# Tuning a nanobody against a lipoprotein

The target is a lipoprotein: MKHRYAMLLVLLLMTGCATSPQAPEPRELAMAAPPEQTLREVVGLLMEEGYVIRRADADQGRVEAVLARWPGYRVEVMVTPEGQGSRTSLTATRSGRPLPPHTLDPLLAELQRRVGLAPR

The starting nanobody, numbered sequentially rather than by an antibody scheme: QVQLQESGGGLVQAGGSLRLSCAVSGSVSSVDFYGWYRQAPGKQREFVASISSDGRTYYRDSVKGRFTISRDNAKNTVYLQMNSLKPEDTAVYYCNAISFNPFLPEGGYQYWGQGTQVTVSS

Every structure and every effect on binding described here comes from computational prediction, not from measurement.

## CDR2 and the target helix

Problem: What happens when the nanobody's Arg56, in CDR2, is mutated to Val?

Solution: Predicted binding is much weaker, so the starting design remains the template. Arg56 forms a salt bridge with Glu41 on a target helix, and the variant has no reliable pose. Short, uncharged valine cannot make that bridge, which probably explains the loss.

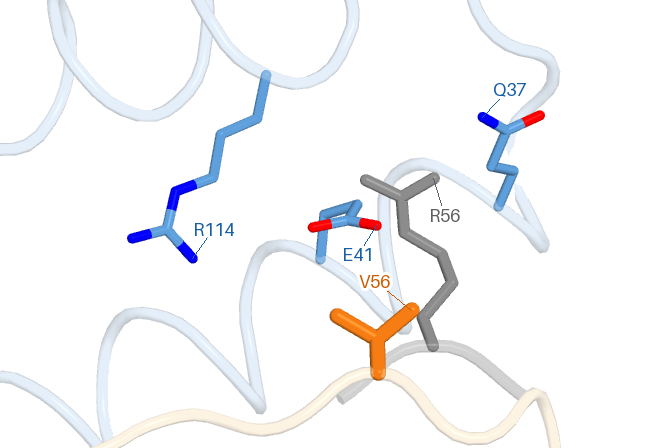
Arg56 to Val near target Gln37, Glu41 and Arg114, with the old side chain gray, the new one orange and target residues blue. These views use one predicted model apiece and draw its polar contacts as dashes; the text goes by what most predictions agree on, which may be fewer bonds.

## The CDR3 loop

Problem: How does Leu104 to Ile, in CDR3, affect the design?

Solution: It strengthens predicted binding, and this variant becomes the template. Neither side chain holds a steady contact with the target, though the binder's Pro102 now rests against target Asp59. Isoleucine branches closer to the backbone and may act indirectly, by altering the loop's shape.

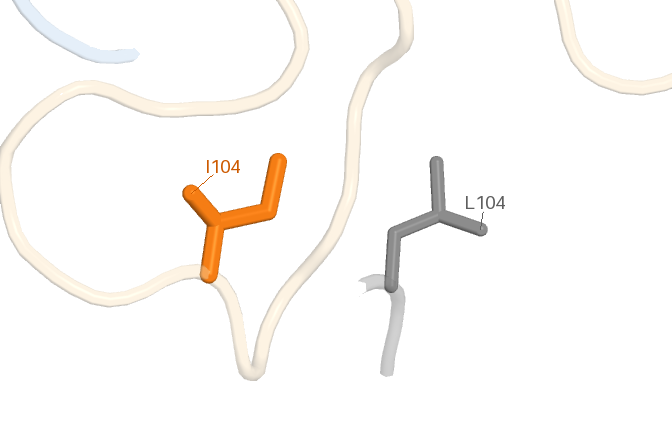
Leu104 to Ile, with no target residue close enough to be drawn.

Problem: What comes of pairing Pro102 to Gly with Pro105 to Thr in the same loop?

Solution: Predicted binding is stronger, and both mutations join the template. Position 102 trades its contact with target Asp59 for a backbone-to-backbone hydrogen bond with Ala56, on a target strand. Thr105 packs against target Arg54, where proline had no lasting contact, and the binder's Phe100 gains target Arg40. Removing two rigid prolines may let the loop settle along the strand, but their contributions cannot be separated.

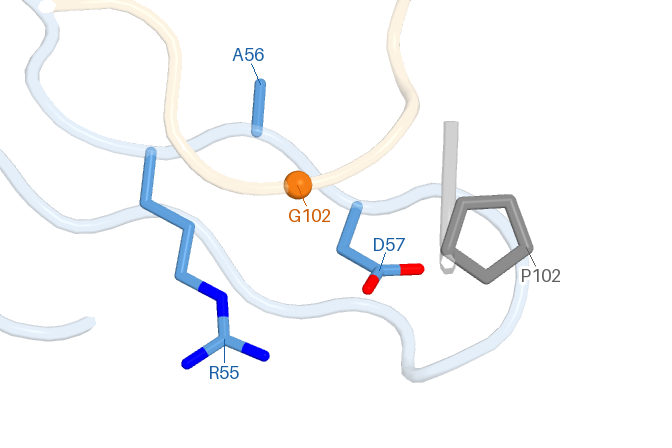
Pro102 to Gly beside target Arg55, Ala56 and Asp57.

## Across CDR2 and CDR3

Problem: How does a variant with Asp54 to Trp, Tyr58 to Val and Phe100 to Leu fare?

Solution: Its predicted binding is far weaker, and the template stays. In the template, Asp54 makes a salt bridge with target Arg40, while Tyr58 hydrogen-bonds to target Glu41 and lies against Glu41, Gly44 and Glu48. Phe100 covers target Leu39, Arg40, Val43, Ala56 and Ala58. The variant gives up a charge and two well-placed rings and yields no dependable pose, so no single mutation can be blamed.

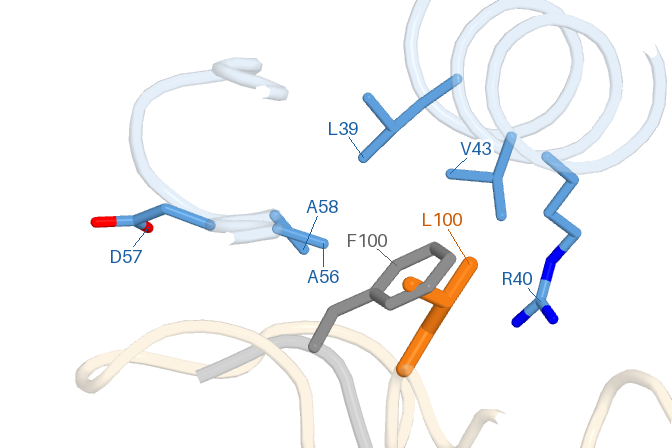
Phe100 to Leu among target Leu39, Arg40, Val43, Ala56 and Ala58.

Problem: What about Phe100 to Glu together with Thr105 to Tyr, both in CDR3?

Solution: Predicted binding weakens sharply, and neither is kept. The variant cannot be placed on the target with confidence. Glutamate brings a charge to the largely nonpolar patch that Phe100 covers, and tyrosine adds bulk where Thr105 meets target Arg54. Either could be responsible.

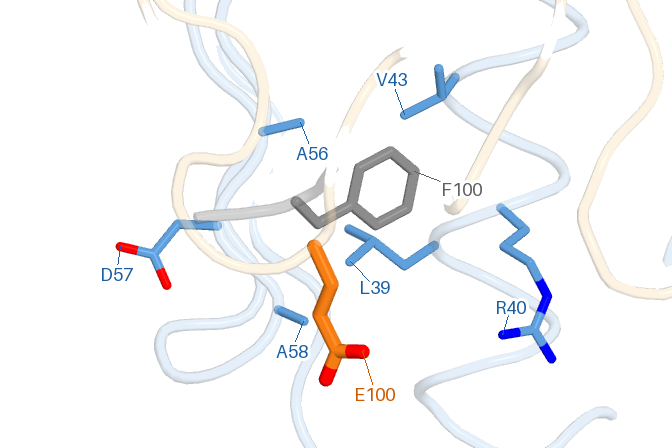
Phe100 to Glu near target Leu39, Arg40, Val43 and Ala56.

Problem: Does Gln110 to Asp, near the end of CDR3, make a difference?

Solution: Predicted binding becomes much weaker, so Gln110 stays. Neither residue touches the target consistently, yet the pose shifts. The binder's Tyr58 loses target Glu41, and its Tyr59 loses a backbone hydrogen bond to target Glu48. Framework residues Tyr37 and Gln44 pick up contacts elsewhere on the target. The contacts do not explain why the binder moves.

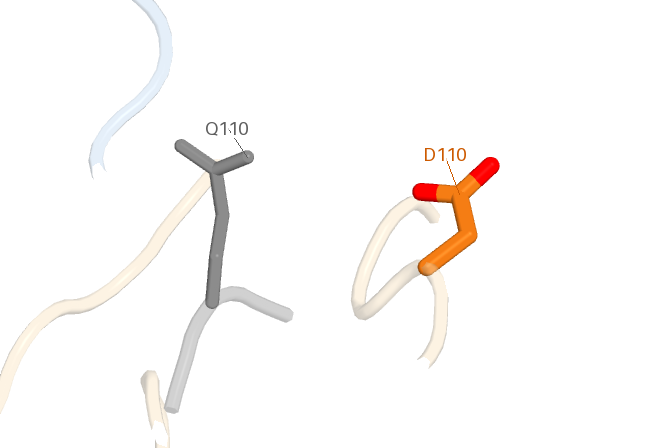
Gln110 to Asp, with no target residue within drawing range.

Problem: What does Ser99 to Thr do in CDR3?

Solution: Predicted binding is about the same, and the template keeps serine. Both residues only graze target Ala56, so the extra methyl group seems to have little to act on.

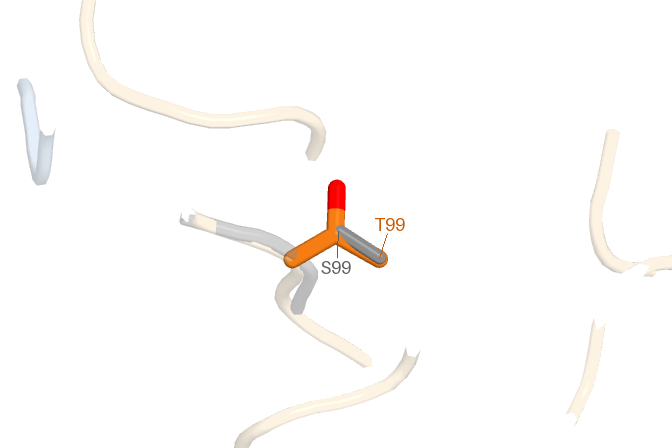
Ser99 to Thr, shown without target residues because none is near enough.

Problem: How does the design respond to Ser50 to Arg in CDR2?

Solution: Predicted binding is far weaker, and the mutation is dropped. Ser50 just brushes target Met47, whereas arginine forms salt bridges with target Glu41 and Glu48, packs on Gly44 and comes near the like-charged Arg114. The pose shifts, pulling the binder's Phe47 off target Met47 and its Tyr58 off target Gly44 and Glu48. The new salt bridges apparently cannot pay for the displaced packing and possible repulsion.

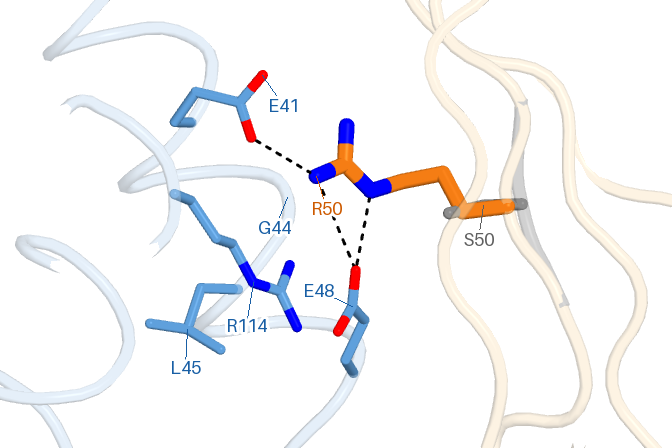
Ser50 to Arg near target Glu41, Gly44, Glu48 and Arg114.

## Between the target's helix and strand

Problem: What follows from Tyr34 to Thr in CDR1, with Phe100 to Met and Tyr109 to Ser in CDR3?

Solution: This variant has stronger predicted binding and becomes the template. Met100 keeps the packing on target Arg40, Ala56 and Ala58, gives up Leu39 and Val43, and adds a backbone-to-backbone hydrogen bond with Ala58. The binder's Ile104 gains packing on target Arg54, although its Asp32 now sits near the like-charged target Glu36.

Positions 34 and 109 make no steady target contact before or after. Flexible methionine may help the backbone approach the target, but the gain belongs to the three mutations together.

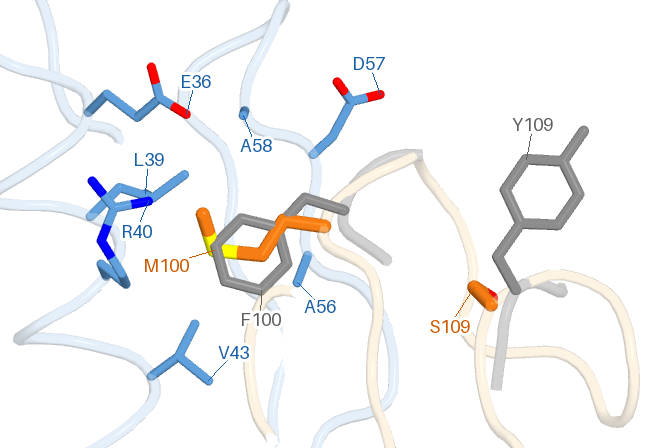
Phe100 to Met and Tyr109 to Ser, with target residues including Arg40, Ala56 and Ala58.

## The face of the helix

Problem: What is the effect of Tyr58 to Asp alone, in CDR2?

Solution: Predicted binding is much weaker, so the template is unchanged. Tyr58 spans target Glu41, Gly44 and Glu48, and with aspartate no trustworthy pose emerges. Glycine's lack of a side chain leaves room for a flat ring against the helix. Aspartate likely fails to fill that room, while putting a negative charge between two glutamates.

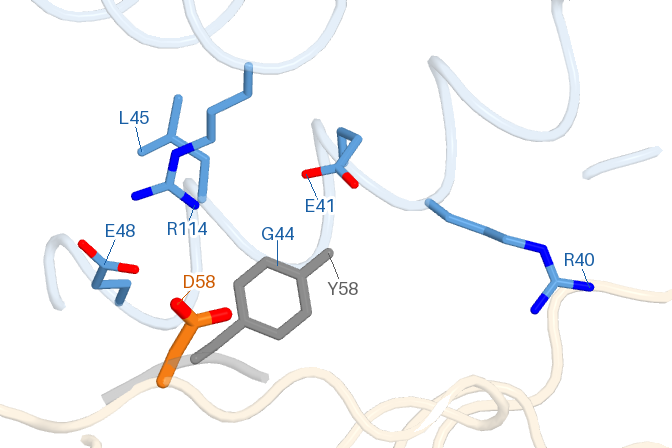
Tyr58 to Asp facing target Glu41, Gly44 and Glu48.

Problem: How do Thr57 to Asp, Tyr58 to Gln and Tyr59 to Glu work as a set?

Solution: They leave predicted binding far weaker, and none is carried forward. In the template, Thr57 lightly touches target Glu48, Tyr58 packs on it and Tyr59 makes a backbone hydrogen bond to it. The variant's pose is uncertain. Losing the ring at 58 and adding two acids near an acidic surface are both plausible causes.

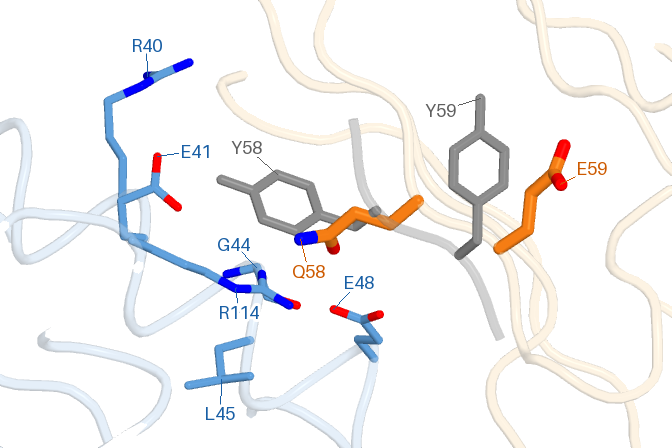
Tyr58 to Gln and Tyr59 to Glu near target Glu41, Gly44 and Glu48.

Problem: What happens with Ser50 to Thr in CDR2 plus Ile98 to Phe in CDR3?

Solution: Predicted binding hardly changes, and the template stands. Thr50, like serine, only skims target Met47. Phe98 packs on target Val43, Met47, Ile53 and Ala56, where isoleucine barely reached Met47, but the binder's Ile104 loses target Arg55. The new hydrophobic packing may be offset by that loss.

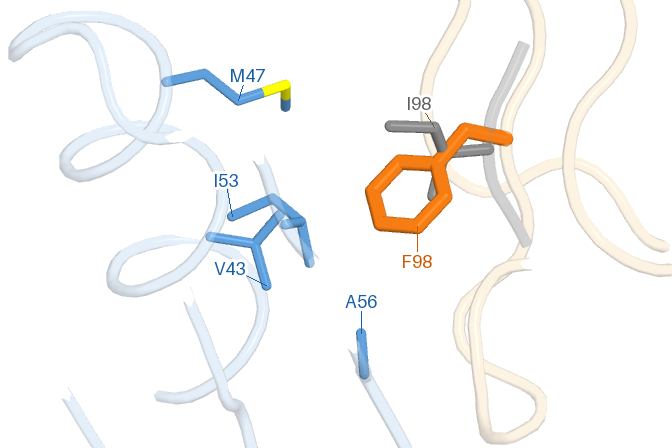
Ile98 to Phe among target Val43, Met47, Ile53 and Ala56.

Problem: What is the result of Phe33 to Ser in CDR1 alongside Tyr58 to His?

Solution: Much weaker predicted binding rules out this pair. His58 preserves tyrosine's hydrogen bond and packing. Phe33, however, covers target Arg40, Val43, Gly44 and Met47, and serine keeps only a faint touch on Met47. The binder's Asn101 and Gly102 also lose their backbone hydrogen bonds to target Ala56. This points toward position 33, though neither mutation is tested alone.

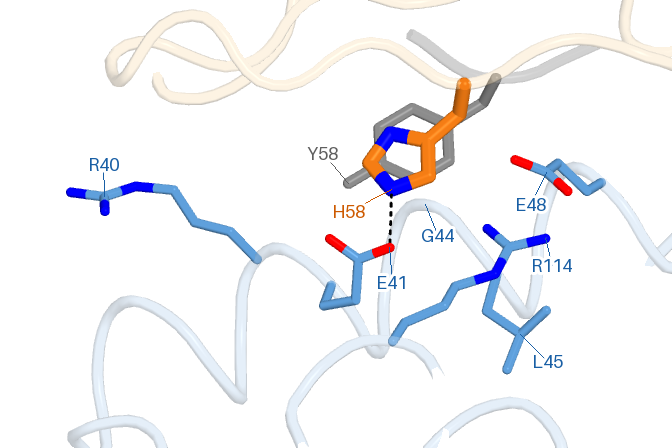
Tyr58 to His beside target Glu41, Gly44 and Glu48.

## Along the strand and helix

Problem: How does Gly102 to Trp play out in CDR3?

Solution: Predicted binding is weaker, and glycine stays. Gly102 hydrogen-bonds to the backbone of target Ala56, which tryptophan scarcely touches. The binder's Asn101 loses its own bond to that residue, and Met100 leaves target Ala58. A bulky side chain probably keeps the loop from lying close to the strand.

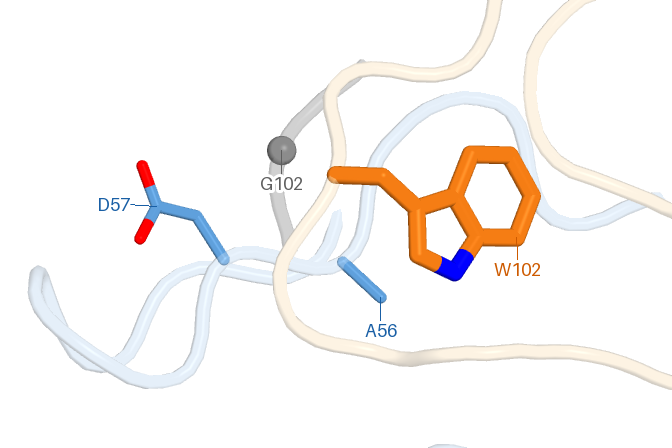
Gly102 to Trp next to target Ala56 and Asp57.

Problem: What do Ser53 to Leu and Tyr58 to Met do together in CDR2?

Solution: The pair greatly weakens predicted binding and is set aside. Leu53 loses serine's slight touch on target Arg40. Met58 packs on target Gly44, Met47 and Glu48 but lacks the hydrogen bond to Glu41. The pose shifts, breaking the links from binder Asp54 to target Arg40 and from binder Tyr59 to target Glu48. Nonpolar packing seems a poor substitute for these polar contacts, whichever mutation drives the shift.

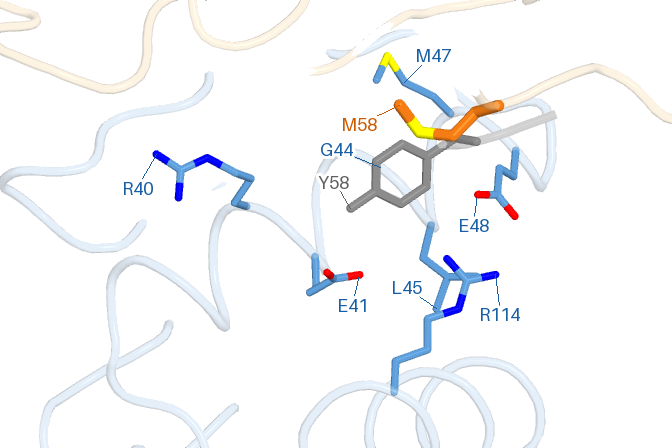
Tyr58 to Met near target Glu41, Gly44, Met47 and Glu48.

Problem: Where does a variant with Arg56 to Lys, Ser99 to Leu and Gly102 to Ser land?

Solution: Predicted binding is essentially level with the template, which is retained. Lys56 keeps the salt bridge to target Glu41, suggesting that a long, positive side chain is what matters there. Leu99 still only grazes target Ala56, and Ser102 loses glycine's hydrogen bond to it. New contacts from binder Met100 to target Leu39 and from binder Gln110 to the backbone of target Ile53 may compensate.

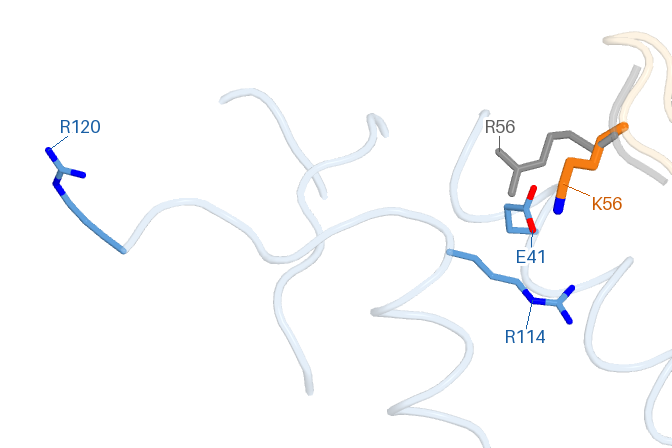
Arg56 to Lys with target Glu41, Arg114 and Arg120.

Problem: How does the design take Phe33 to Tyr in CDR1, with Phe103 to Leu and Ile104 to Ala in CDR3?

Solution: Predicted binding is far weaker, and the template holds. Tyr33 keeps most of phenylalanine's packing and adds a hydrogen bond to the backbone of target Arg40. In the template, Phe103 packs on target Arg55, while Ile104 packs on target Ile53, Arg54 and Arg55 and hydrogen-bonds to the Arg54 backbone. Their smaller replacements lose all of this, and the pose shifts. The lost grip on the strand is a likely cause, though Tyr33 may contribute.

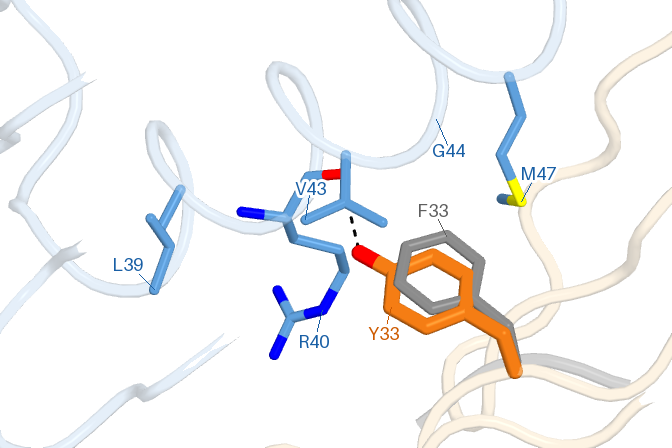
Phe33 to Tyr near target Arg40, Val43, Gly44 and Met47.

## The whole interface

The best design carries Tyr34 to Thr, Phe100 to Met, Pro102 to Gly, Leu104 to Ile, Pro105 to Thr and Tyr109 to Ser. Its predicted binding is far stronger than the starting design's, and its interface is modelled with confidence.

Its sequence is: QVQLQESGGGLVQAGGSLRLSCAVSGSVSSVDFTGWYRQAPGKQREFVASISSDGRTYYRDSVKGRFTISRDNAKNTVYLQMNSLKPEDTAVYYCNAISMNGFITEGGSQYWGQGTQVTVSS

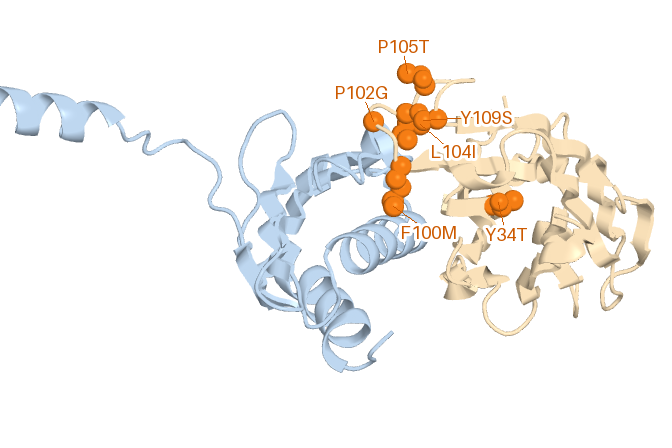
The final complex, with the target pale blue, the binder pale orange and side chains that differ from the start as orange spheres.

On the target helix, the predictions favor aromatic packing flanked by complementary charges. The binder's Phe33 and Phe47 cover the stretch from target Arg40 to Glu48, and Tyr58 lies over target Gly44 while hydrogen-bonding to Glu41. An acid at binder position 54 pairs with target Arg40, and arginine or lysine at 56 pairs with target Glu41.

Along the target strand, they favor a CDR3 that gets close enough for backbone hydrogen bonds. That means a flexible, nonpolar residue such as methionine at 100, a small one at 102, and sizeable hydrophobic side chains at 103 and 104.

The predictions argue against valine at binder position 56, acids in or around 58, arginine at 50, tryptophan at 102 and aspartate at 110. They also suggest caution about shrinking 33, 103 or 104, and about adding contacts that displace the existing ones.